Designing a nanobody against an ArnR1-like winged helix-turn-helix protein

The target is an ArnR1-like winged helix-turn-helix domain-containing protein from Sulfolobaceae: MKVKFNKKKRTDYEIIYDILNALKDGPIPKTRLIYRAGLTYLTATRYIPYLEKQNLIKKEGDLYHITEKGEEVRKLLEVYKVKANEIKEIVSKLEKEIGPEEEL

The starting nanobody, numbered sequentially along its chain: EVQLVESGGGVVQPGGSLRLSCAASGFTVSDAFLSWVRQAPGKGPEWVSSIVPGDGSTMYADSVKGRFTISRDNSKNTLYLQMNSLRPEDTALYYCAKDDPRDDGYDRSSQGTLVTVSS

The predicted pose of the binder on its target:
Amino acid sequence: MKVKFNKKKRTDYEIIYDILNALKDGPIPKTRLIYRAGLTYLTATRYIPYLEKQNLIKKEGDLYHITEKGEEVRKLLEVYKVKANEIKEIVSKLEKEIGPEEEL
Amino acid sequence: EVQLVESGGGVVQPGGSLRLSCAASGFTVSDAFLSWVRQAPGKGPEWVSSIVPGDGSTMYADSVKGRFTISRDNSKNTLYLQMNSLRPEDTALYYCAKDDPRDDGYDRSSQGTLVTVSS
Repeated sequence: MKVKFNKKKRTDYEIIYDILNALKDGPIPKTRLIYRAGLTYLTATRYIPYLEKQNLIKKEGDLYHITEKGEEVRKLLEVYKVKANEIKEIVSKLEKEIGPEEEL
Repeated sequence: EVQLVESGGGVVQPGGSLRLSCAASGFTVSDAFLSWVRQAPGKGPEWVSSIVPGDGSTMYADSVKGRFTISRDNSKNTLYLQMNSLRPEDTALYYCAKDDPRDDGYDRSSQGTLVTVSS
């Protein structure tokens, strides 16, 4: 028997937002970052090095820090999330009235 | 079909030990990146430990280092978690999972095994 956590798959931008948001209140160790961002260990090996390469986060000692650029991107992603939710609600109403696009 | 079946949970006092088992079918445990994950009531899934395919390198969350040991037995196609010096904060539902870098979060494919640490 499979038990799911009813977790919708996040887009790349949603995942990046959750990583940056986990760091907004100060630096944390890698394992706490993985937990707060809802990542698997291997998924973290995709995103964390990429965000370091883009200078959105940095590791100092054993702690990950959000950078000034990272905080600017986090704020932009917050706006993105609000607008994406508005679009999602419009799509939900359209699917209720017309049916899902897949059924066309 | 990939299946993972956990066992070995129970109620223990603080400072006690338990050994969890995860019997795998549908794949070879030495070929997969396998993780132990726990979920406390009202909280999200928390990564605990992993074992790397092939050479069997191990990794641990900071909260369990020095207390927990992950291992596998290829002849039984089984993953283990030896938990020592248990604390009340280790209370959670424990399950094993195949880890894939394309996944979004851990999905529990089985019921897991409950570990309760209380006096």

Every structure here, and every gain or loss of binding, is computed rather than measured.

Q: True or false: Y106->T is predicted to cost the binder some of its binding.

A: True, predicted binding drops. The binder's Y106 rests against target T40 and hydrogen-bonds to the backbone of target Y41. With threonine, no reliable complex emerges. It keeps a hydroxyl but is probably too short to reach.

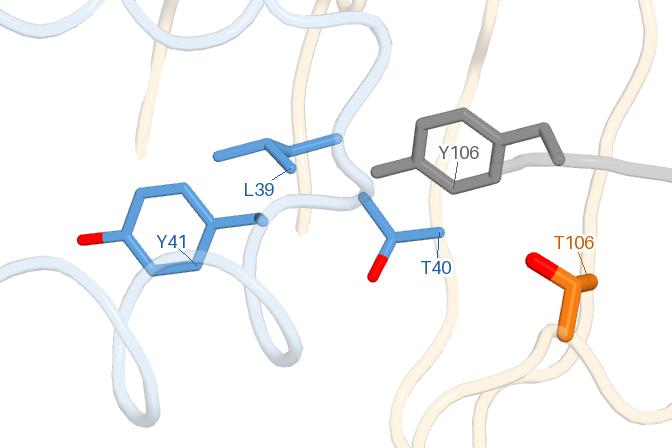
Y106->T overlaid on the earlier pose near target L39, T40 and Y41, with the old side chain gray, the new one orange and target residues blue. Here and below, any dashes link polar atoms that lie close in one sampled model; the text follows the consensus of the predictions, so the two can differ.

Q: Does Y106->I undermine what the working design already does well?

A: Yes, it undermines predicted binding, and the binder's placement becomes uncertain. Isoleucine offers a nonpolar surface, but lacks both tyrosine's ring and the hydroxyl that bonds to target Y41.

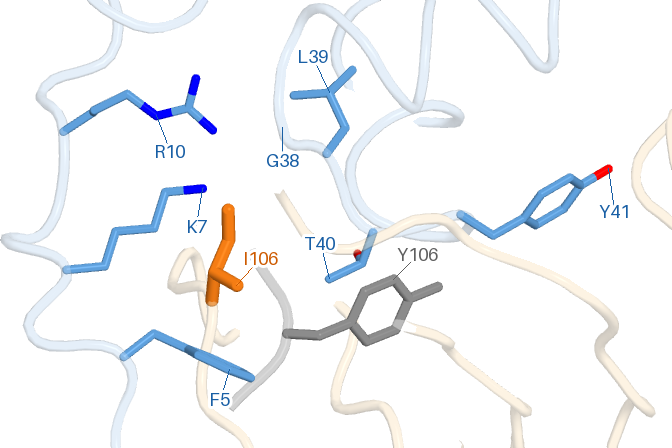
Y106->I overlaid on the earlier pose near target G38, L39, T40 and Y41.

Q: Good or bad for predicted binding: D103->H + R108->W?

A: Bad. Binder D103 bonds to target T43, while binder R108 bonds to target V3 and lies against V3 and F5. Both bonds use the binder's backbone, so the new rings might disturb them indirectly, but neither change is tested alone.

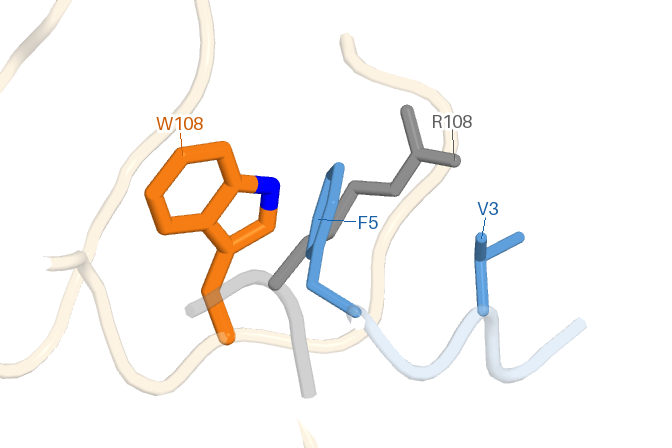
R108->W beside target V3 and F5.

Q: What does D99->I + D104->T do to the modelled strength of the complex?

A: Weakens it. Binder D99 hydrogen-bonds to target T40 and the backbone of Y41 and L42, and binder D104 forms a salt bridge with target R10. Isoleucine's side chain cannot hydrogen-bond and threonine has no charge, so either loss could matter.

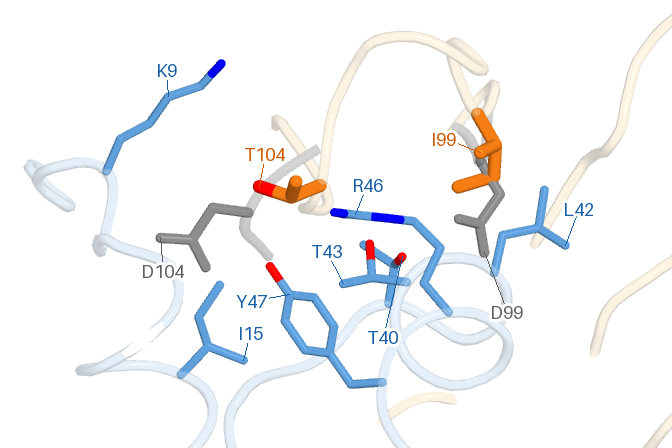
D99->I + D104->T overlaid on the earlier pose near target K9, T40 and L42.

Q: Is predicted binding preserved in the F33->M design?

A: No, it is reduced. The binder's F33 sits against target Y41 and L42. Methionine is also hydrophobic, yet gives no dependable pose, suggesting that this patch prefers a flat, rigid ring to a flexible chain.

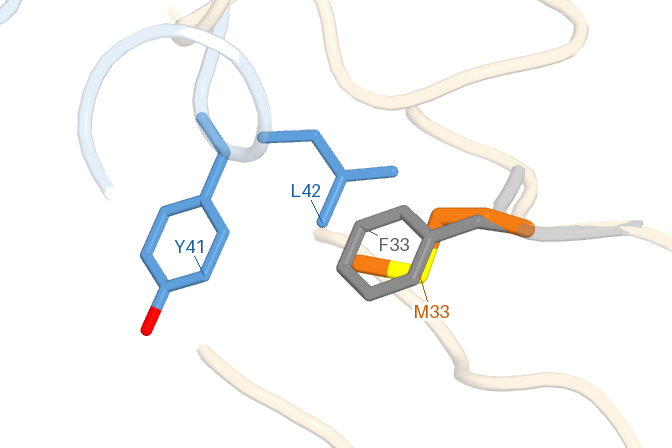
F33->M overlaid on the earlier pose near target Y41 and L42.

Q: True or false: D104->W costs the binder some computed binding.

A: True, computed binding falls. Binder D104 lies against target K9 and R10, engaging both the charge and the backbone of R10. A bulky, neutral tryptophan probably suits this positive loop less well than a small acid.

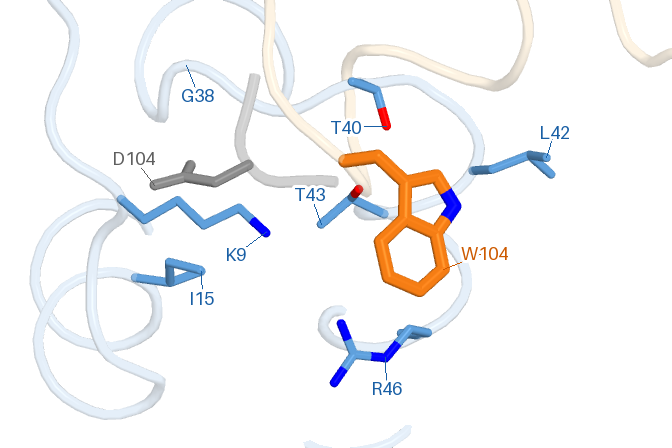
D104->W overlaid on the earlier pose near target K9, I15 and T40.

Q: Does D100->I + Y106->S undermine the working design?

A: Yes, predicted binding suffers. Binder D100 only grazes target T40, L42 and T43, whereas Y106 both packs and hydrogen-bonds. The earlier replacements of Y106 make its loss the likelier cause, though D100->I may contribute.

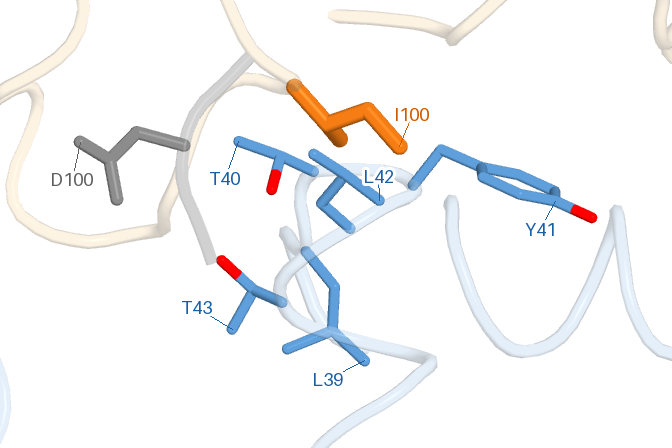
D100->I overlaid on the earlier pose near target T40, L42 and T43.

Q: Good or bad for modelled binding: Y106->G?

A: Bad. Glycine leaves no side chain to cover target T40 or reach the backbone of Y41, and it may also loosen the binder's loop. The complex can no longer be modelled with confidence.

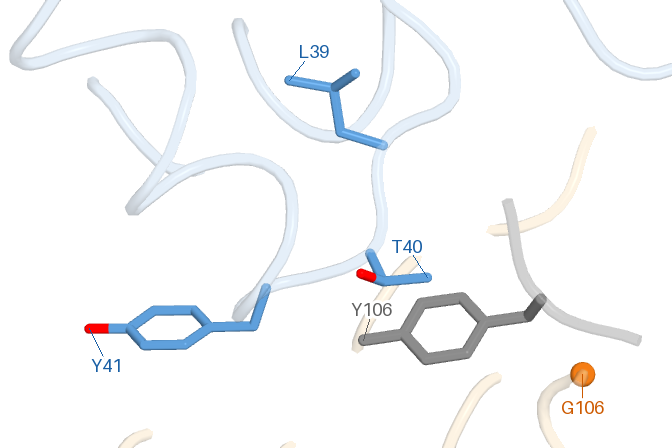
Y106->G overlaid on the earlier pose near target L39, T40 and Y41.

Q: What does F33->M + D100->E + P101->I do to the predicted strength of the complex?

A: Weakens it. Binder P101 nestles against target L42 and R46, with its backbone bonded to T43 and R46, while D100 makes little contact. F33->M is unfavorable alone, so this says little about the other two changes.

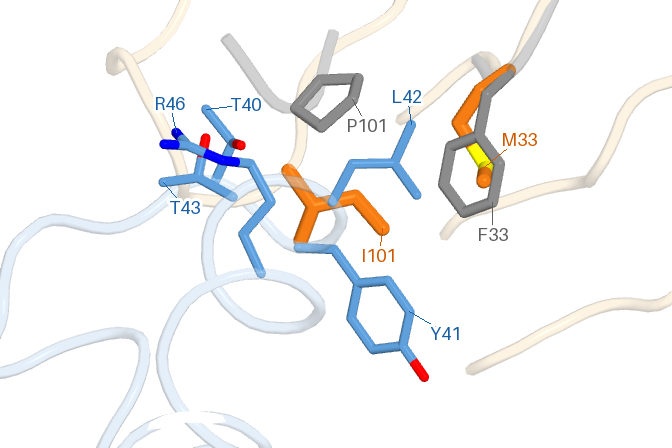
P101->I + F33->M overlaid on the earlier pose near target Y41, L42 and R46.

Q: Is computed binding preserved with R108->V?

A: No, it is reduced. The short, branched valine may fail to reproduce arginine's packing against target V3 and F5, although there is no trustworthy pose to confirm this. The starting nanobody remains the working design.

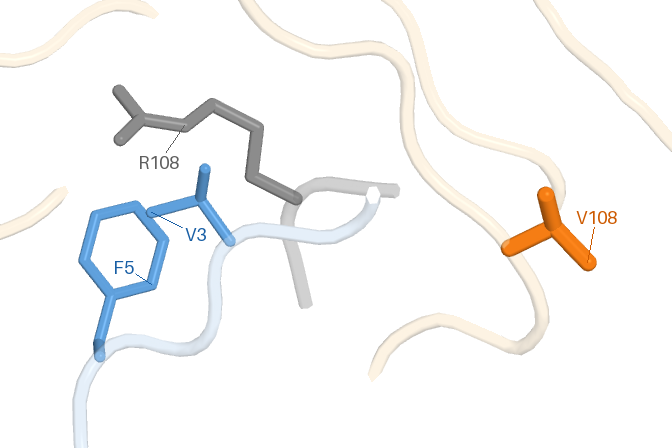
R108->V overlaid on the earlier pose near target V3 and F5.

Q: True or false: P101->G + R102->Y is expected to cost some binding.

A: False; it gains predicted binding, and both changes enter the working design. Binder G101 gives up proline's packing but keeps the backbone bonds to target T43 and R46. Binder R102 only brushes target K9 and R46, whereas Y102 leans on R46. Elsewhere, the backbone of binder D104 gains a bond to target R10, and binder R108 loses its bond to target V3.

Replacing a positive charge with an aromatic ring beside the target's arginine plausibly helps, but the two changes cannot be credited separately.

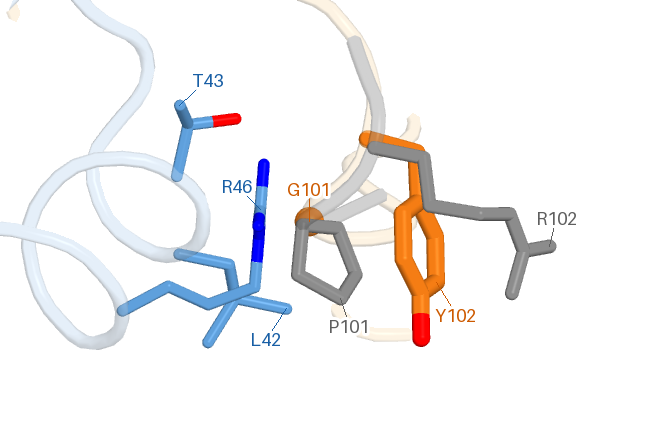
P101->G + R102->Y beside target L42, T43 and R46.

Q: Does D99->M + G101->Y + D103->W undermine what the working design does well?

A: Yes, predicted binding falls sharply. Methionine cannot reproduce the hydrogen bonds from binder D99 to target T40, Y41 and L42. The two large rings may also crowd a stretch whose backbone bonds to target T43 and R46.

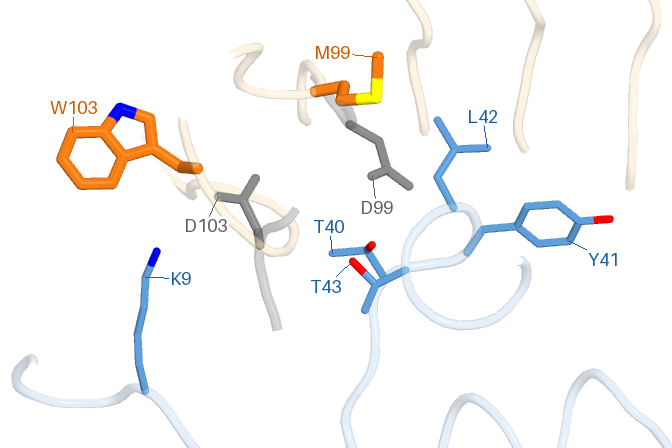
D103->W + D99->M overlaid on the earlier pose near target T40, Y41, L42 and T43.

Q: Good or bad for predicted binding: D100->E + D107->S?

A: Very bad. Binder D100 scarcely meets target L42, and D107 has no lasting contact with the target, yet the variant has no convincing pose. The contacts do not explain the loss.

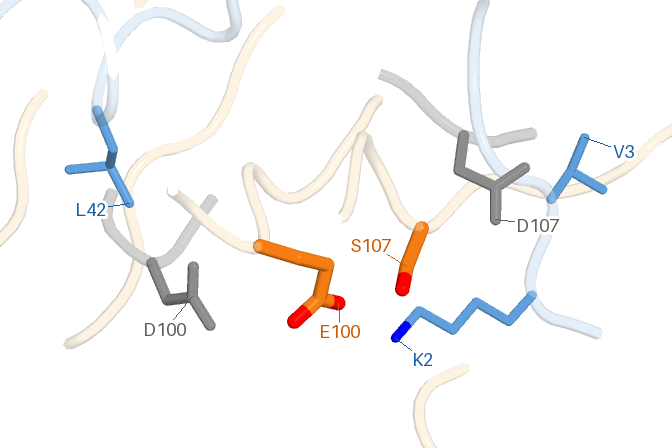
D100->E + D107->S with target K2, V3 and L42.

Q: What does G54->D + S57->T + D107->G do to the computed strength of the complex?

A: Weakens it greatly. None of these binder positions touches the target consistently, so contacts offer no explanation. Removing one glycine and adding another might alter the shapes the loops adopt.

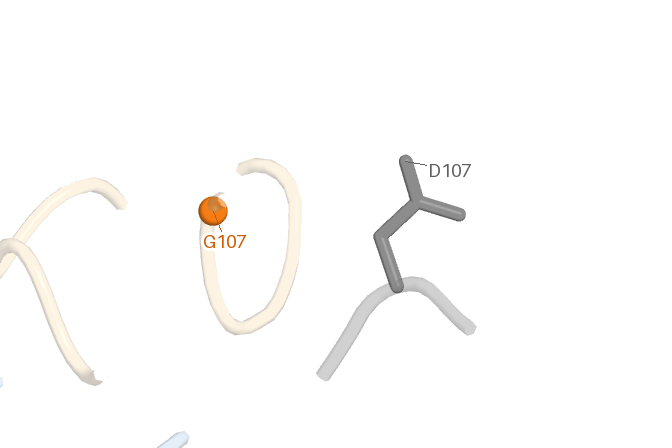
D107->G overlaid on the earlier pose, with no target residue close enough to draw.

Q: Is predicted binding preserved in the F33->D + D104->N + G105->P design?

A: No, it is much reduced. A charge replaces the ring against target Y41 and L42, and asparagine cannot keep the salt bridge to target R10. Proline also restricts the backbone where binder G105 skims target G38, L39 and T40. Any of these could contribute.

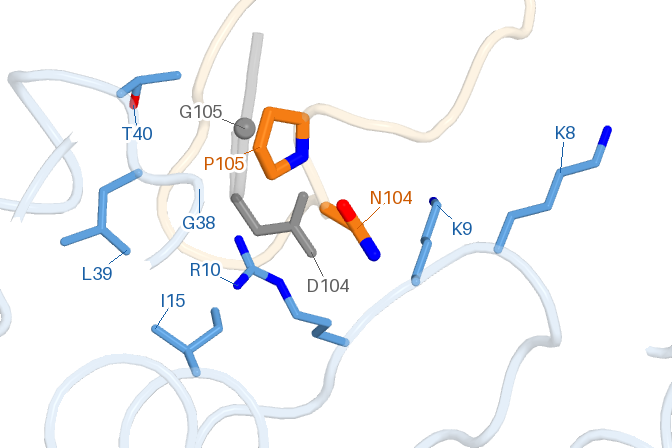
D104->N + G105->P beside target K9, R10, G38 and T40.

Q: True or false: D103->Q costs the binder some modelled binding.

A: False; modelled binding improves, and Q103 joins the working design. It keeps the backbone bond to target T43 and adds packing against T40, although the backbone of binder D104 loses its recently gained bond to target R10. Glutamine's extra reach or its lack of charge may explain the gain.

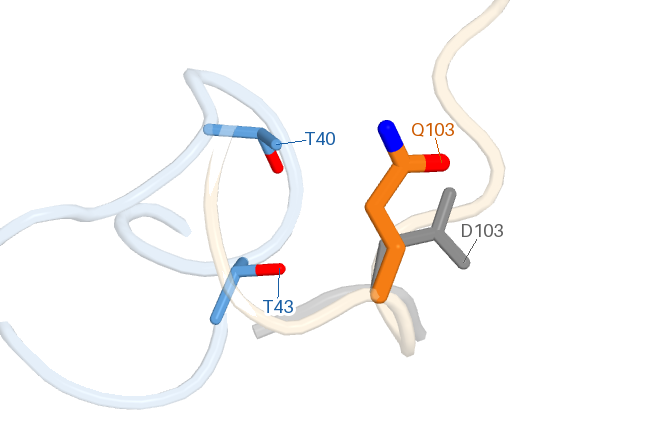
D103->Q beside target T40 and T43.

Q: Does G54->D + M59->Y undermine the working design?

A: Yes, predicted binding drops steeply. Binder M59 lies against target Y41, where a tyrosine might be too bulky. Binder G54 makes no regular contact, but G54->D now appears in two large losses, making it suspect without proving it harmful.

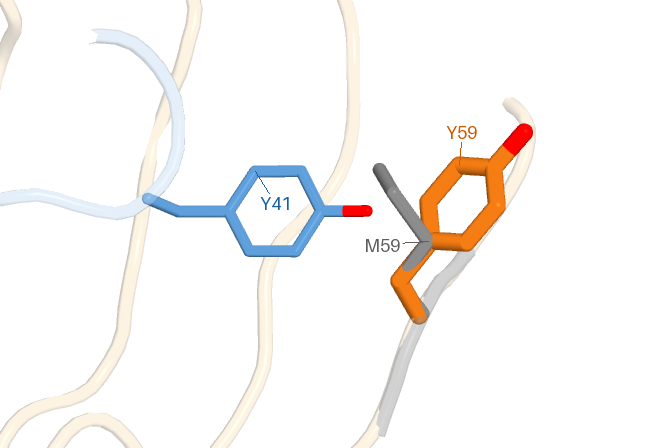
M59->Y overlaid on the earlier pose near target Y41.

Q: Good or bad for predicted binding: V52->A + S57->T + D107->S?

A: Good, and all three changes are kept. None of these binder positions holds a steady target contact before or after, so contacts do not explain the gain. S57->T and D107->S each appear in an earlier losing design, which suggests that their companions there, or the different background, account for those losses.

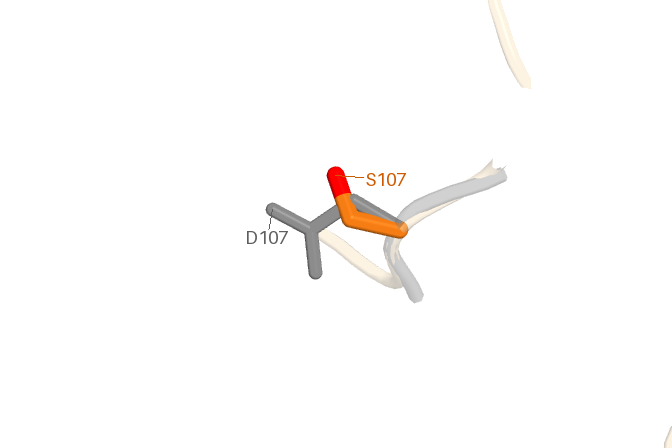
D107->S, with no target residue close enough to draw.

The best design overall carries V52->A + S57->T + P101->G + R102->Y + D103->Q + D107->S. Its predicted binding is far better than that of the start, and its interface is modelled with moderate confidence.

Its sequence: EVQLVESGGGVVQPGGSLRLSCAASGFTVSDAFLSWVRQAPGKGPEWVSSIAPGDGTTMYADSVKGRFTISRDNSKNTLYLQMNSLRPEDTALYYCAKDDGYQDGYSRSSQGTLVTVSS

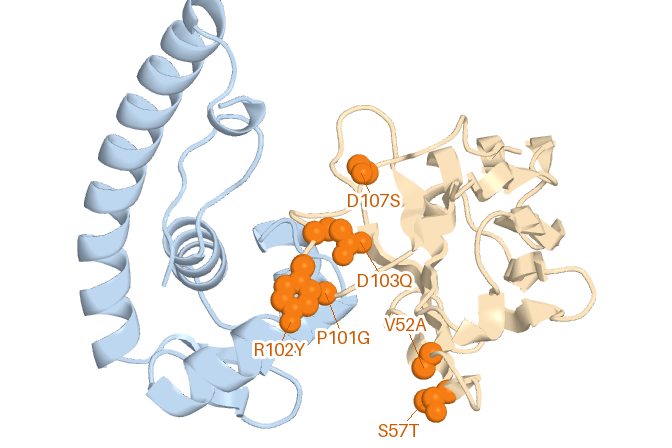
The whole final complex, with the target pale blue, the binder pale orange and side chains that differ from the start as orange spheres.

The predictions favor a binder centered on the target's T40 to R46 stretch, where a loop enters a helix. Binder D99 supplies a small acid for hydrogen bonds to T40 and the neighboring backbone, and Y106 supplies a ring with a far-reaching hydroxyl. Hydrophobic F33, W47 and M59 of the binder meet target Y41, with phenylalanine preferred over methionine at 33. A second acid, binder D104, pairs with target R10, while binder G44 and E46 contact target Y35.

At binder positions 101 to 103, the favored combination is glycine, tyrosine and glutamine, which keeps the backbone bonds to target T43 and R46 and sets a ring against R46. The predictions argue against shrinking Y106, giving up the acids at 99 and 104, or putting valine at 108. Bulky residues at 101, rings at 103, replacements of D100, G54->D and M59->Y also call for caution, although they, like the changes at 99, are tested only in combination.